Nanobody recognition of a loop-built, acidic surface on a DUF4431 domain protein

The surface considered here is built mostly from loops, with one acidic stretch, several histidines, and a small greasy patch beside exposed backbone. It belongs to a DUF4431 domain-containing protein from an Acidobacteriota bacterium, and the binder is a nanobody, a single antibody domain that reads its target mainly through three loops, CDR1 to CDR3.

Target sequence: MSMKTHARLFMLILFLFALTAEASAQENCLSYDTDGVQLTGTVSKKTFPGPPNYESIRRGDKPETYWILHLTKPICTAASGDNDAEKNVTDLQLILTEKQFALYRNFIGKRARVTGKLLHAITGHHHTPVLMEVTGIT
Starting nanobody sequence: QVQLQESGGGLVQAGGSLRLSCKASGIISGILAMTWYRQAPGKERELVALIRRSGKTETVDSVKGRFTISRDNVQNTVYLEMNNLKPEDTAVYYCNALVREILKDYWGQGTQVTVSS

Modelled complex:
């Protein structure tokens, strides 16, 4: 094989690697505010300091308990308006209605598929950077 | 580190108006949102209004049309304009800032608003 053949094959291989690397680096990160996102993981309860100071339960703040989905596989999110892109998201606080807490109580400690809409943290009640507003758990 | 200082509270008759101010200082570049909360005696602290980095605002239904949140980016100050005040608006009003990097809330010390009938 001539030097010209190796150089052109190397350039083609580099171009193909660049294309595949760029395609691999262009992960299909999830969008905020999109219905029907499905994520799989283990559901647990976690307690955080709440009112009045959101600092320390031991010093008198009221405990607030939320459900956390611990993902089997990390995700990323794409930036959208005020919602920052997030990489390597492994845990999501779940936002549920009172009815949903009662309906899905049996999933605590179990593997589940959670369906819903992603949102970014904006208040002190949001304890993970990315949250999921739940429409269903199976 | 973020420091928040509220001002503008006081005693006002029903139907009156007040403007609360919350000046933010310190490392403020990471603030995702600034929020007004209030706490009436014997009640839980509740969200009243928030303003995002973009300037988008949200207010709770109980004060919609009466309260307006706004921001002055030069002064790093968030305002709560409260109109047509009612006795049930009597509370300590707290400014809050949520900081992205640590997902930590910073609170002011609160300012008392008292609405007499």
């Amino acid at each position: 094989m001539s030097m010209k053949t190796h150089a052109r094959l190397f350039m083609l291989i580099l171009f193909l690697f660049a294309l595949t690397a760029e395609a691999s680096a262009q992960e299909n990160c999830l969008s905020y505010d999109t219905d029907g996102v499905q994520l799989t993981g283990t559901v647990s309860k976690k307690t955080f300091p709440g009112p009045p100071n959101y600092e320390s339960i031991r010093r008198g703040d009221k405990p607030e308990t939320y459900w956390i989905l611990h993902l089997t596989k990390p995700i990323c999110t794409a930036a959208s308006g005020d919602n920052d892109a997030e990489k390597n998201v492994t845990d999501l606080q779940l936002i549920l209605t009172e009815k949903q807490f009662a309906l899905y109580r049996n999933f605590i400690g179990k593997r589940a598929r959670v369906t819903g809409k992603l949102l970014h943290a904006i208040t002190g009640h949001h304890h993970t950077p990315v949250l999921m507003e739940v429409t269903g758990i199976t | 580190q973020v420091q928040l200082q509220e001002s503008g509270g006081g005693l006002v008759q029903a139907g009156g108006s007040l403007r609360l101010s919350c000046k933010a200082s310190g490392i403020i570049s990471g603030i995702l949102a600034m929020t007004w909360y209030r706490q009436a005696p014997g009640k839980e602290r509740e969200l009243v209004a928030l303003i995002r980095r973009s300037g988008k605002t949200e207010t709770v239904d109980s004060v919609k049309g009466r309260f307006t949140i706004s921001r002055d980016n030069v002064q790093n100050t968030v305002y709560l304009e409260m109109n047509n005040l009612k006795p049930e608006d009597t509370a300590v009003y707290y400014c809050n800032a949520l900081v992205r990097e640590i997902l930590k809330d910073y609170w002011g010390q609160g300012t008392q608003v008292t609405v007499s009938s």

Residues are numbered sequentially along each chain as shown. On the target, the acidic stretch is G81-D82-N83-D84-A85-E86. Near it lies H120-A121-I122-T123-G124, then H126 to P129, while P52, N53, Y54 and K62 complete the site. Carboxylates invite positive charge, I122 invites nonpolar contact, and open backbone invites hydrogen bonds. Structures and outcomes alike are computed, not measured: each verdict reflects how well the interface scores in a predicted structure. The starting nanobody, the first incumbent, has no predicted pose clear enough for its contacts to be read.

1. The first variant carries L32->T/A33->V/R100->K, two mutations in CDR1 and one in CDR3. What the old residues touch is unknown, since the incumbent's pose is unclear. The variant is a poorer predicted binder, and the incumbent stays. Its own pose is equally unclear, so contacts cannot explain the result or divide it among T32, V33 and K100.

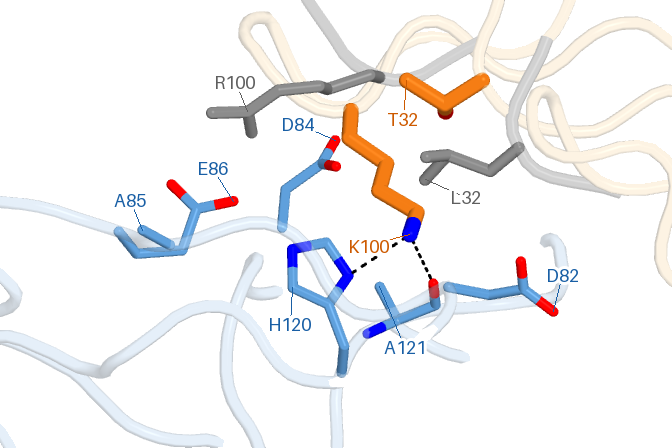
Close-up of R100->K and L32->T near target residues D82, D84, A85, E86, H120 and A121, with the old side chains gray, the new ones orange and the target blue. In every panel, a dashed line is a polar contact in that particular model; the description keeps to bonds found in a majority of the models.

2. Next comes L32->K/S54->V/D105->S, one mutation in each CDR. Again the old residues have no readable contacts. The predicted effect is negative, and the incumbent is kept. K32 brings a charge, V54 removes a hydroxyl and S105 removes an acid, but no clear pose shows what any of these does at the target.

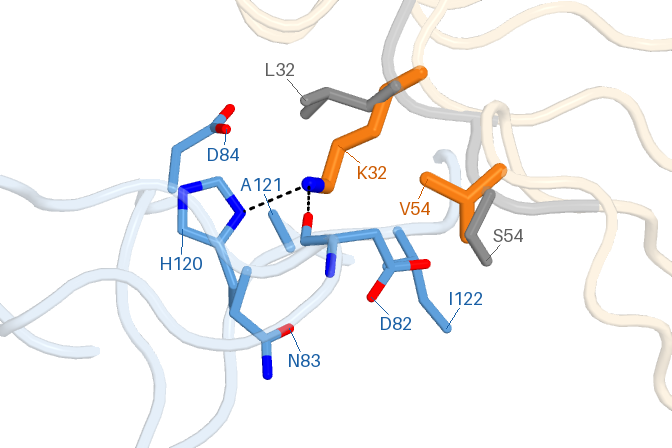
Close-up of L32->K and S54->V, with target residues D82, N83, D84, H120, A121 and I122.

3. This variant combines E58->I in CDR2 with L98->R/I102->G in CDR3, all three old residues being without readable contacts. Together the mutations are predicted to be strongly advantageous, and the variant becomes the incumbent. A confident pose now appears. R98 lies against I122, T123 and G124, and its side chain hydrogen-bonds to the backbone of T123 and H126. I58 and G102 make no steady contact with the target. R98 is therefore the visible link to the gain, probably because its polar, charged group can bond to exposed backbone where leucine cannot, though the three mutations are not separated.

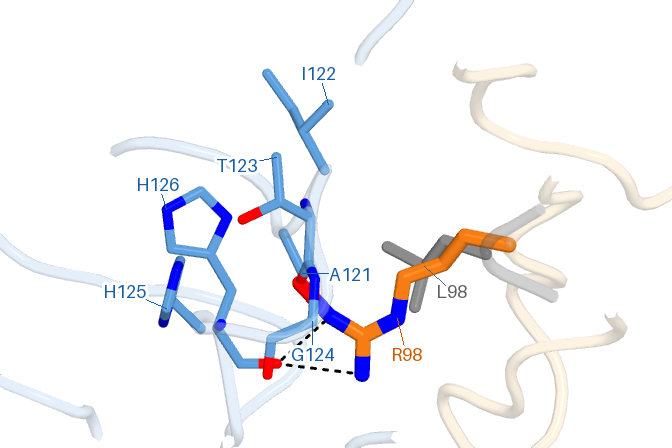
Close-up of L98->R beside target residues A121, I122, T123, G124, H125 and H126.

4. L50->T/S54->F/R100->N alters two CDR2 residues and one in CDR3. In the incumbent, L50 rests on I122. S54 hydrogen-bonds to D82 through both backbone and side chain. R100 forms salt bridges with D84 and E86, lies against D84, and bonds to the backbone of A85. The variant is a far poorer predicted binder, so it is dropped, and its contacts can no longer be read. N100 has no charge to pair with the two acids, a likely part of the loss, but T50 and F54 may share it.

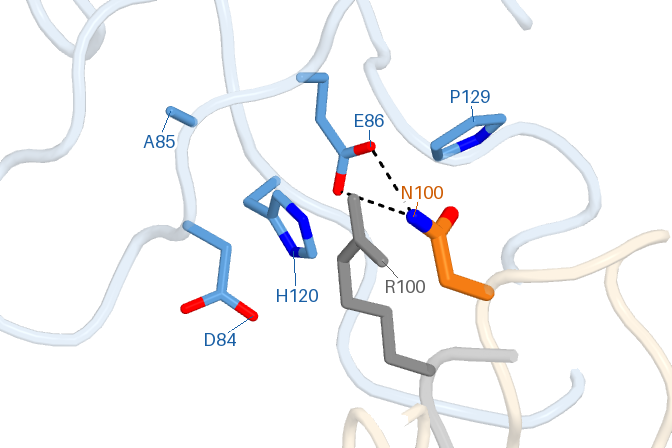
Close-up of R100->N, with target residues D84, A85, E86, H120 and P129.

5. G30->D/K104->R/D105->N touches CDR1 once and CDR3 twice. G30 and K104 have no steady contact, and D105 only grazes N53, Y54 and G124. The set is predicted to be tolerated, with essentially no change, and the incumbent is retained. D30 and R104 remain without steady contact, while N105 grazes the same residues plus E55. The likely reason is that none of these side chains carries much of the interface.

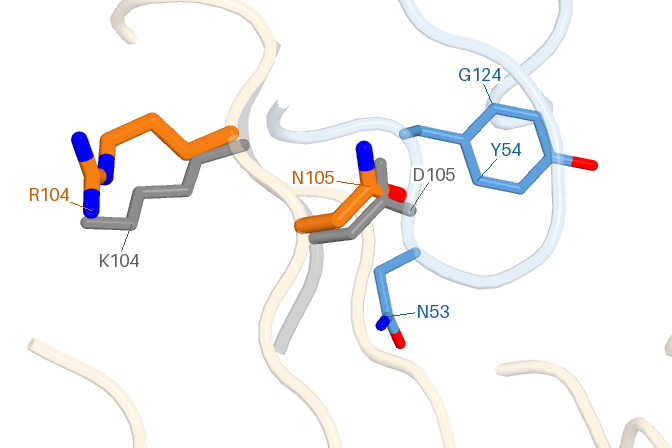
Close-up of D105->N and K104->R near target residues N53, Y54 and G124.

6. R53->Y/S54->W/R98->N changes two neighbors in CDR2 and one residue in CDR3. R53 pairs with D84 and bonds to the backbone of D82, S54 holds D82, and R98 grips the T123 to H126 backbone. The predicted effect is strongly negative, and the incumbent stands. No reliable contacts remain. Y53 cannot supply the positive charge that faced D84, which may contribute, but W54 and N98 arrive with it.

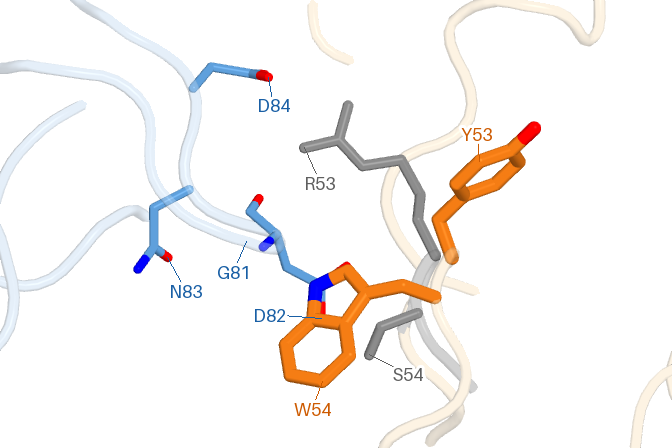
Close-up of S54->W and R53->Y, the variant laid onto the earlier design's pose, with target residues G81, D82, N83 and D84.

7. In R53->S/R100->K/D105->S, the first mutation lies in CDR2 and the others in CDR3. R53 and R100 both face the acidic loop, R53 pairing with D84 and R100 with D84 and E86, while D105 makes only glancing contact. This is a much poorer predicted binder, and it is not carried forward. Its contacts are unreadable. S53 removes one positive charge from an acidic neighborhood, a plausible cost; whether K100, which keeps its charge, also hurts cannot be told.

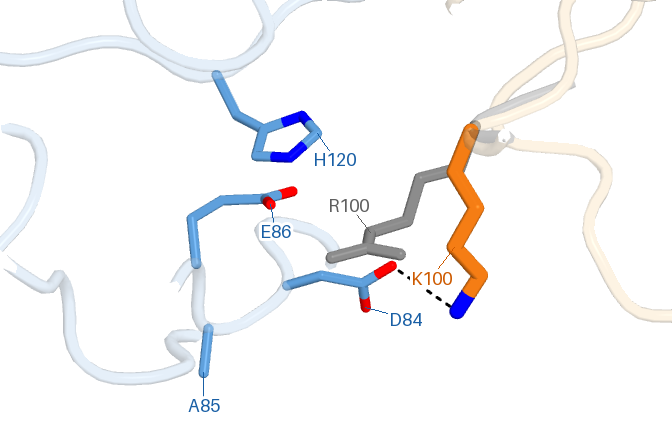
Close-up of R100->K, with target residues D84, A85, E86 and H120.

8. L32->Y/R52->Q/S54->N spans CDR1 and CDR2. L32 rests on H120. R52 forms a salt bridge with D82, bonds to N83, and lies against D82 and I122, while S54 bonds to D82. The combination is predicted to be severely damaging, and the incumbent is unchanged. The pose is lost. Q52 is polar but neutral, so it cannot replace the salt bridge to D82; the shares of Y32 and N54 stay unknown.

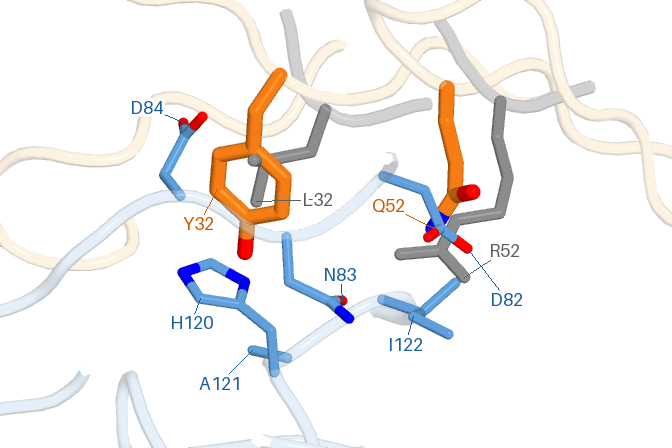
Close-up of L32->Y and R52->Q around target residues D82, N83, D84, H120, A121 and I122.

9. R52->H/R98->F/D105->Y puts a ring at each of three positions. The incumbent's R52 engages D82, N83 and I122, R98 bonds to the backbone of T123 and H126, and D105 barely meets the target. The variant ranks as a far poorer predicted binder, and the incumbent remains. Here contacts are visible. H52 keeps only D82, F98 packs along A121 to G124, and Y105 packs on Y54, T123 and G124 and bonds to the backbone of G124. Elsewhere, L32 loses H120, and R53 and S54 each lose a hydrogen bond to D82. Added aromatic contact apparently does not repay the lost polar bonds, one of which is R98's hold on the backbone.

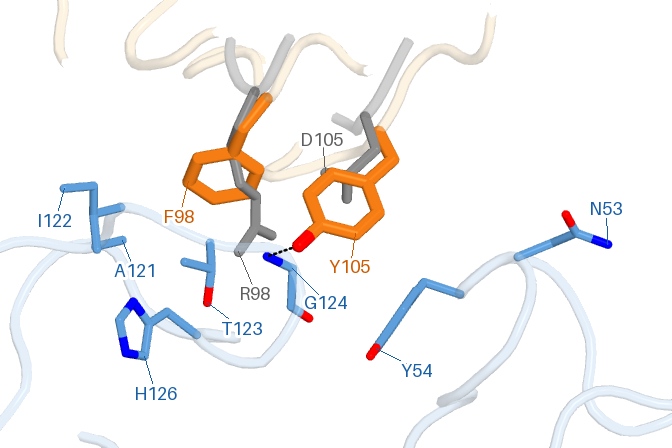
Close-up of R98->F and D105->Y, with target residues N53, Y54, A121, I122, T123, G124 and H126.

10. R52->E/S54->E/R98->K places two acids in CDR2 and a lysine in CDR3. R52 and S54 both engage D82, and R98 holds the T123 and H126 backbone. The predicted effect is strongly negative; the incumbent keeps its place. No contacts can be read with confidence. E52 and E54 would bring negative charge toward an already acidic loop, so repulsion is a likely factor, while the effect of K98 is not isolated.

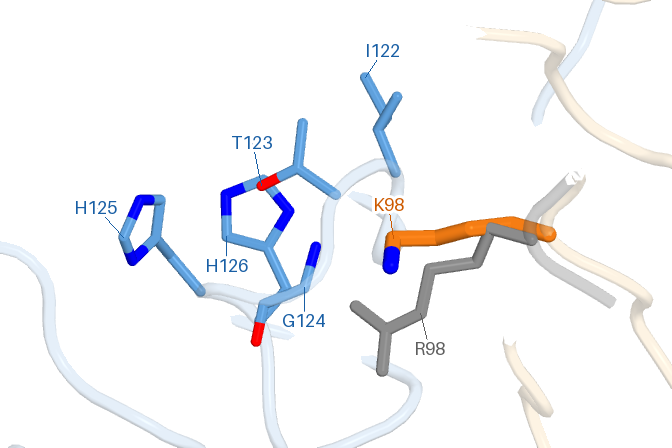
Close-up of R98->K, the variant laid onto the earlier design's pose, with target residues I122, T123, G124, H125 and H126.

11. L32->V/R98->Y/L103->F joins a CDR1 mutation to two in CDR3. L32 meets H120, R98 has its backbone bonds, and L103 rests on A121, H127, T128 and P129. The variant is predicted to be much worse, and the incumbent persists. V32 shifts to I122. Y98 packs on A121 to G124 but bonds only to the backbone of H126, and F103 keeps just T128 and P129. R100 gains H120 but loses its bond to A85, and framework residues R45 and W107 lose their bonds to N53. The loss is spread across the interface, and no single mutation can be blamed.

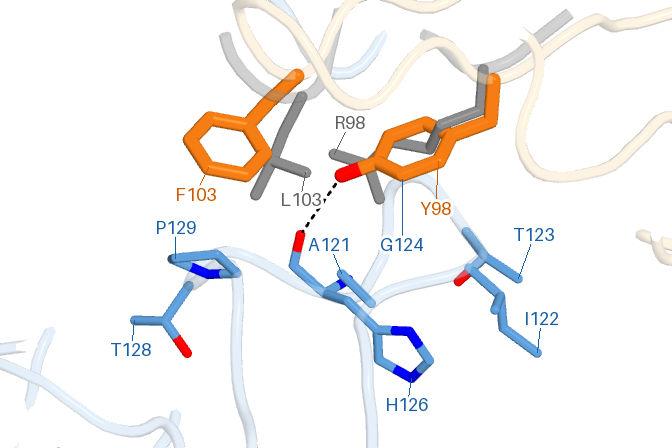
Close-up of R98->Y and L103->F, with target residues A121, I122, T123, G124, H126, T128 and P129.

12. R100->L is a single mutation in CDR3, at the arginine that pairs with D84 and E86 and bonds to the backbone of A85. It is predicted to be highly damaging on its own, and the incumbent holds. L100 still lies against D84, but the salt bridges and the backbone bond are gone. Leucine has no charge to offer the acids, which probably accounts for much of the drop.

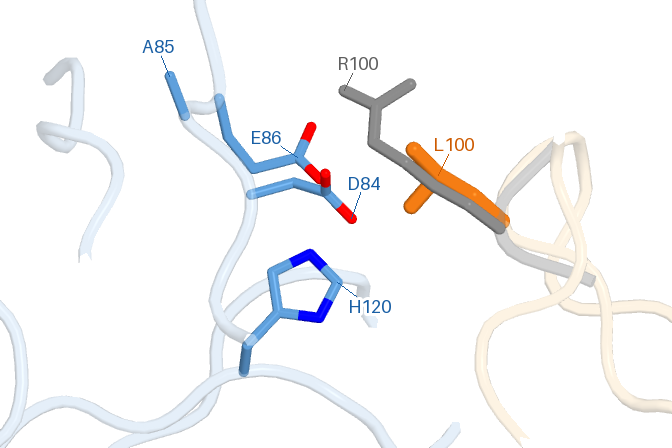
Close-up of R100->L beside target residues D84, A85, E86 and H120.

13. R98->V/R100->Y/D105->P changes three CDR3 residues: the arginine on the T123 and H126 backbone, the one paired with D84 and E86, and the lightly placed aspartate. The result is a far poorer predicted binder, and the incumbent is kept. Its contacts are no longer readable. Two positive charges disappear at once, a likely cause, although P105 cannot be excluded.

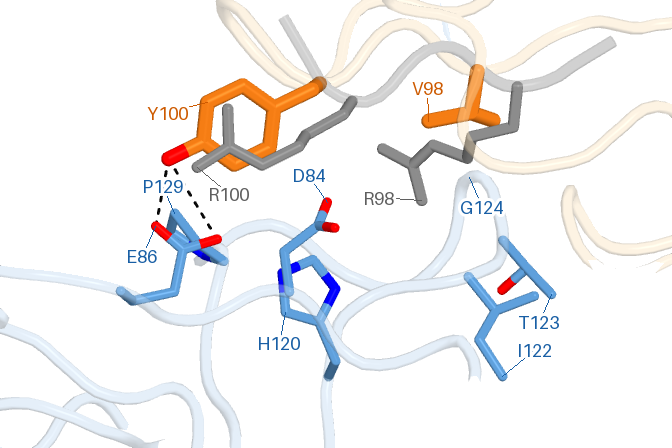
Close-up of R98->V and R100->Y, with target residues D84, E86, H120, I122, T123, G124 and P129.

14. L32->I is a lone mutation in CDR1, where L32 rests on H120. The variant is a better predicted binder and becomes the incumbent. I32 makes only light contact with D84, A121 and I122. Leucine and isoleucine match in size and polarity, and the contacts look thinner rather than richer, so they do not explain the gain.

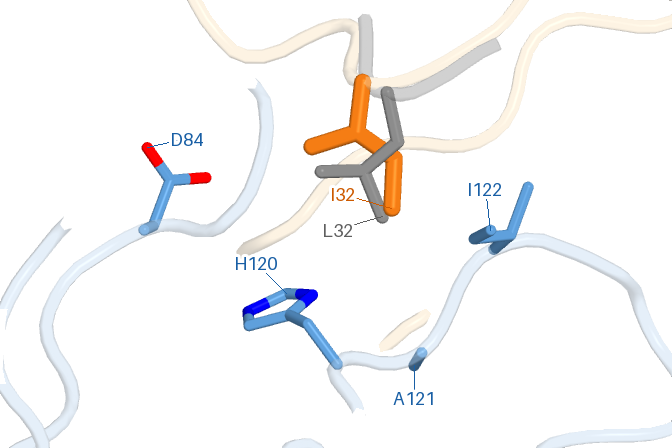
Close-up of L32->I, with target residues D84, H120, A121 and I122.

15. I32->F/S54->R/K56->T combines one CDR1 mutation with two in CDR2. I32 touches D84, A121 and I122 lightly, S54 bonds to D82, and K56 only brushes D82. The predicted effect is positive, and this variant replaces the incumbent. F32 packs on H120, A121 and I122. R54 forms a salt bridge with D84, bonds to the backbone of G81, and keeps a backbone bond to D82. T56 bonds to D82 through backbone and side chain. R52 trades its salt bridge with D82 for a bond to that residue's backbone, R53 and G55 add backbone bonds to D82, R100 loses its bond to A85, and L103 loses A121. Added positive charge beside the acidic loop is a likely help, but the three mutations are not separated.

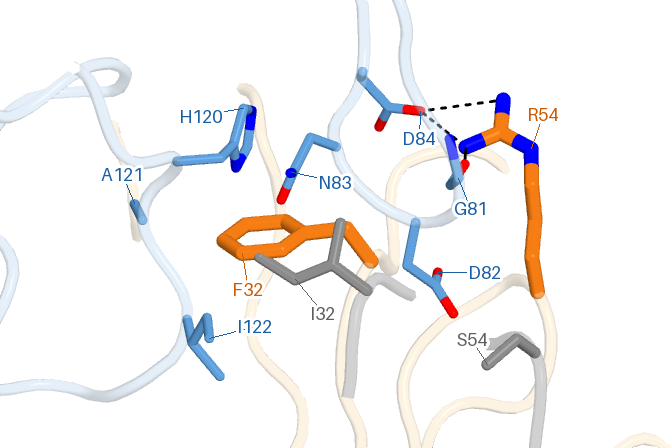
Close-up of S54->R and I32->F, with target residues G81, D82, N83, D84, H120, A121 and I122.

The variant with F32, R54 and T56 is the overall best, and is predicted to be far better than the starting nanobody. It also carries I58, R98 and G102.

Final nanobody sequence: QVQLQESGGGLVQAGGSLRLSCKASGIISGIFAMTWYRQAPGKERELVALIRRRGTTITVDSVKGRFTISRDNVQNTVYLEMNNLKPEDTAVYYCNARVREGLKDYWGQGTQVTVSS

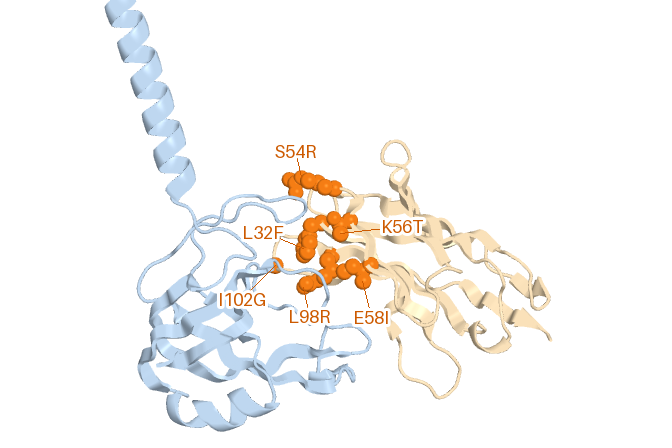
The whole final complex, with the target pale blue, the binder pale orange, and the side chains that differ from the start shown as orange spheres.

What this target wants from a binder, as far as the predictions show, is positive charge on its acidic loop. They favor arginine at binder position 100, facing D84 and E86; leucine there is damaging by itself, and lysine, asparagine and tyrosine appear only in losing combinations. Arginine is also favored at 52 and 53, where every replacement tried belongs to a losing set. At 54, arginine arrives in a winning set, whereas valine, phenylalanine, tryptophan, asparagine and glutamate all come in losing ones. Threonine at 56 fits D82 but shares its credit.

Position 98 favors an arginine that can bond to the backbone of T123 and H126. Asparagine, lysine, valine, phenylalanine and tyrosine all accompany losses, even where the aromatic rings pack well.

Position 32 favors a nonpolar side chain near H120, A121 and I122. Isoleucine beats leucine on its own, and phenylalanine improves further in company, but valine, threonine, lysine and tyrosine sit in losing sets. Leucines 50 and 103 supply nonpolar contact with I122 and with H127 to P129, and their replacements were never tested alone. Framework residues E44, R45 and W107 complete the edge at K62, P52, N53 and Y54, and were not varied.

The things to avoid are acids facing the acidic loop, loss of its arginine partners, and aromatic packing bought at the price of polar bonds. Position 105 looks more permissive, since asparagine is tolerated there, though serine, tyrosine and proline all occur in losing sets.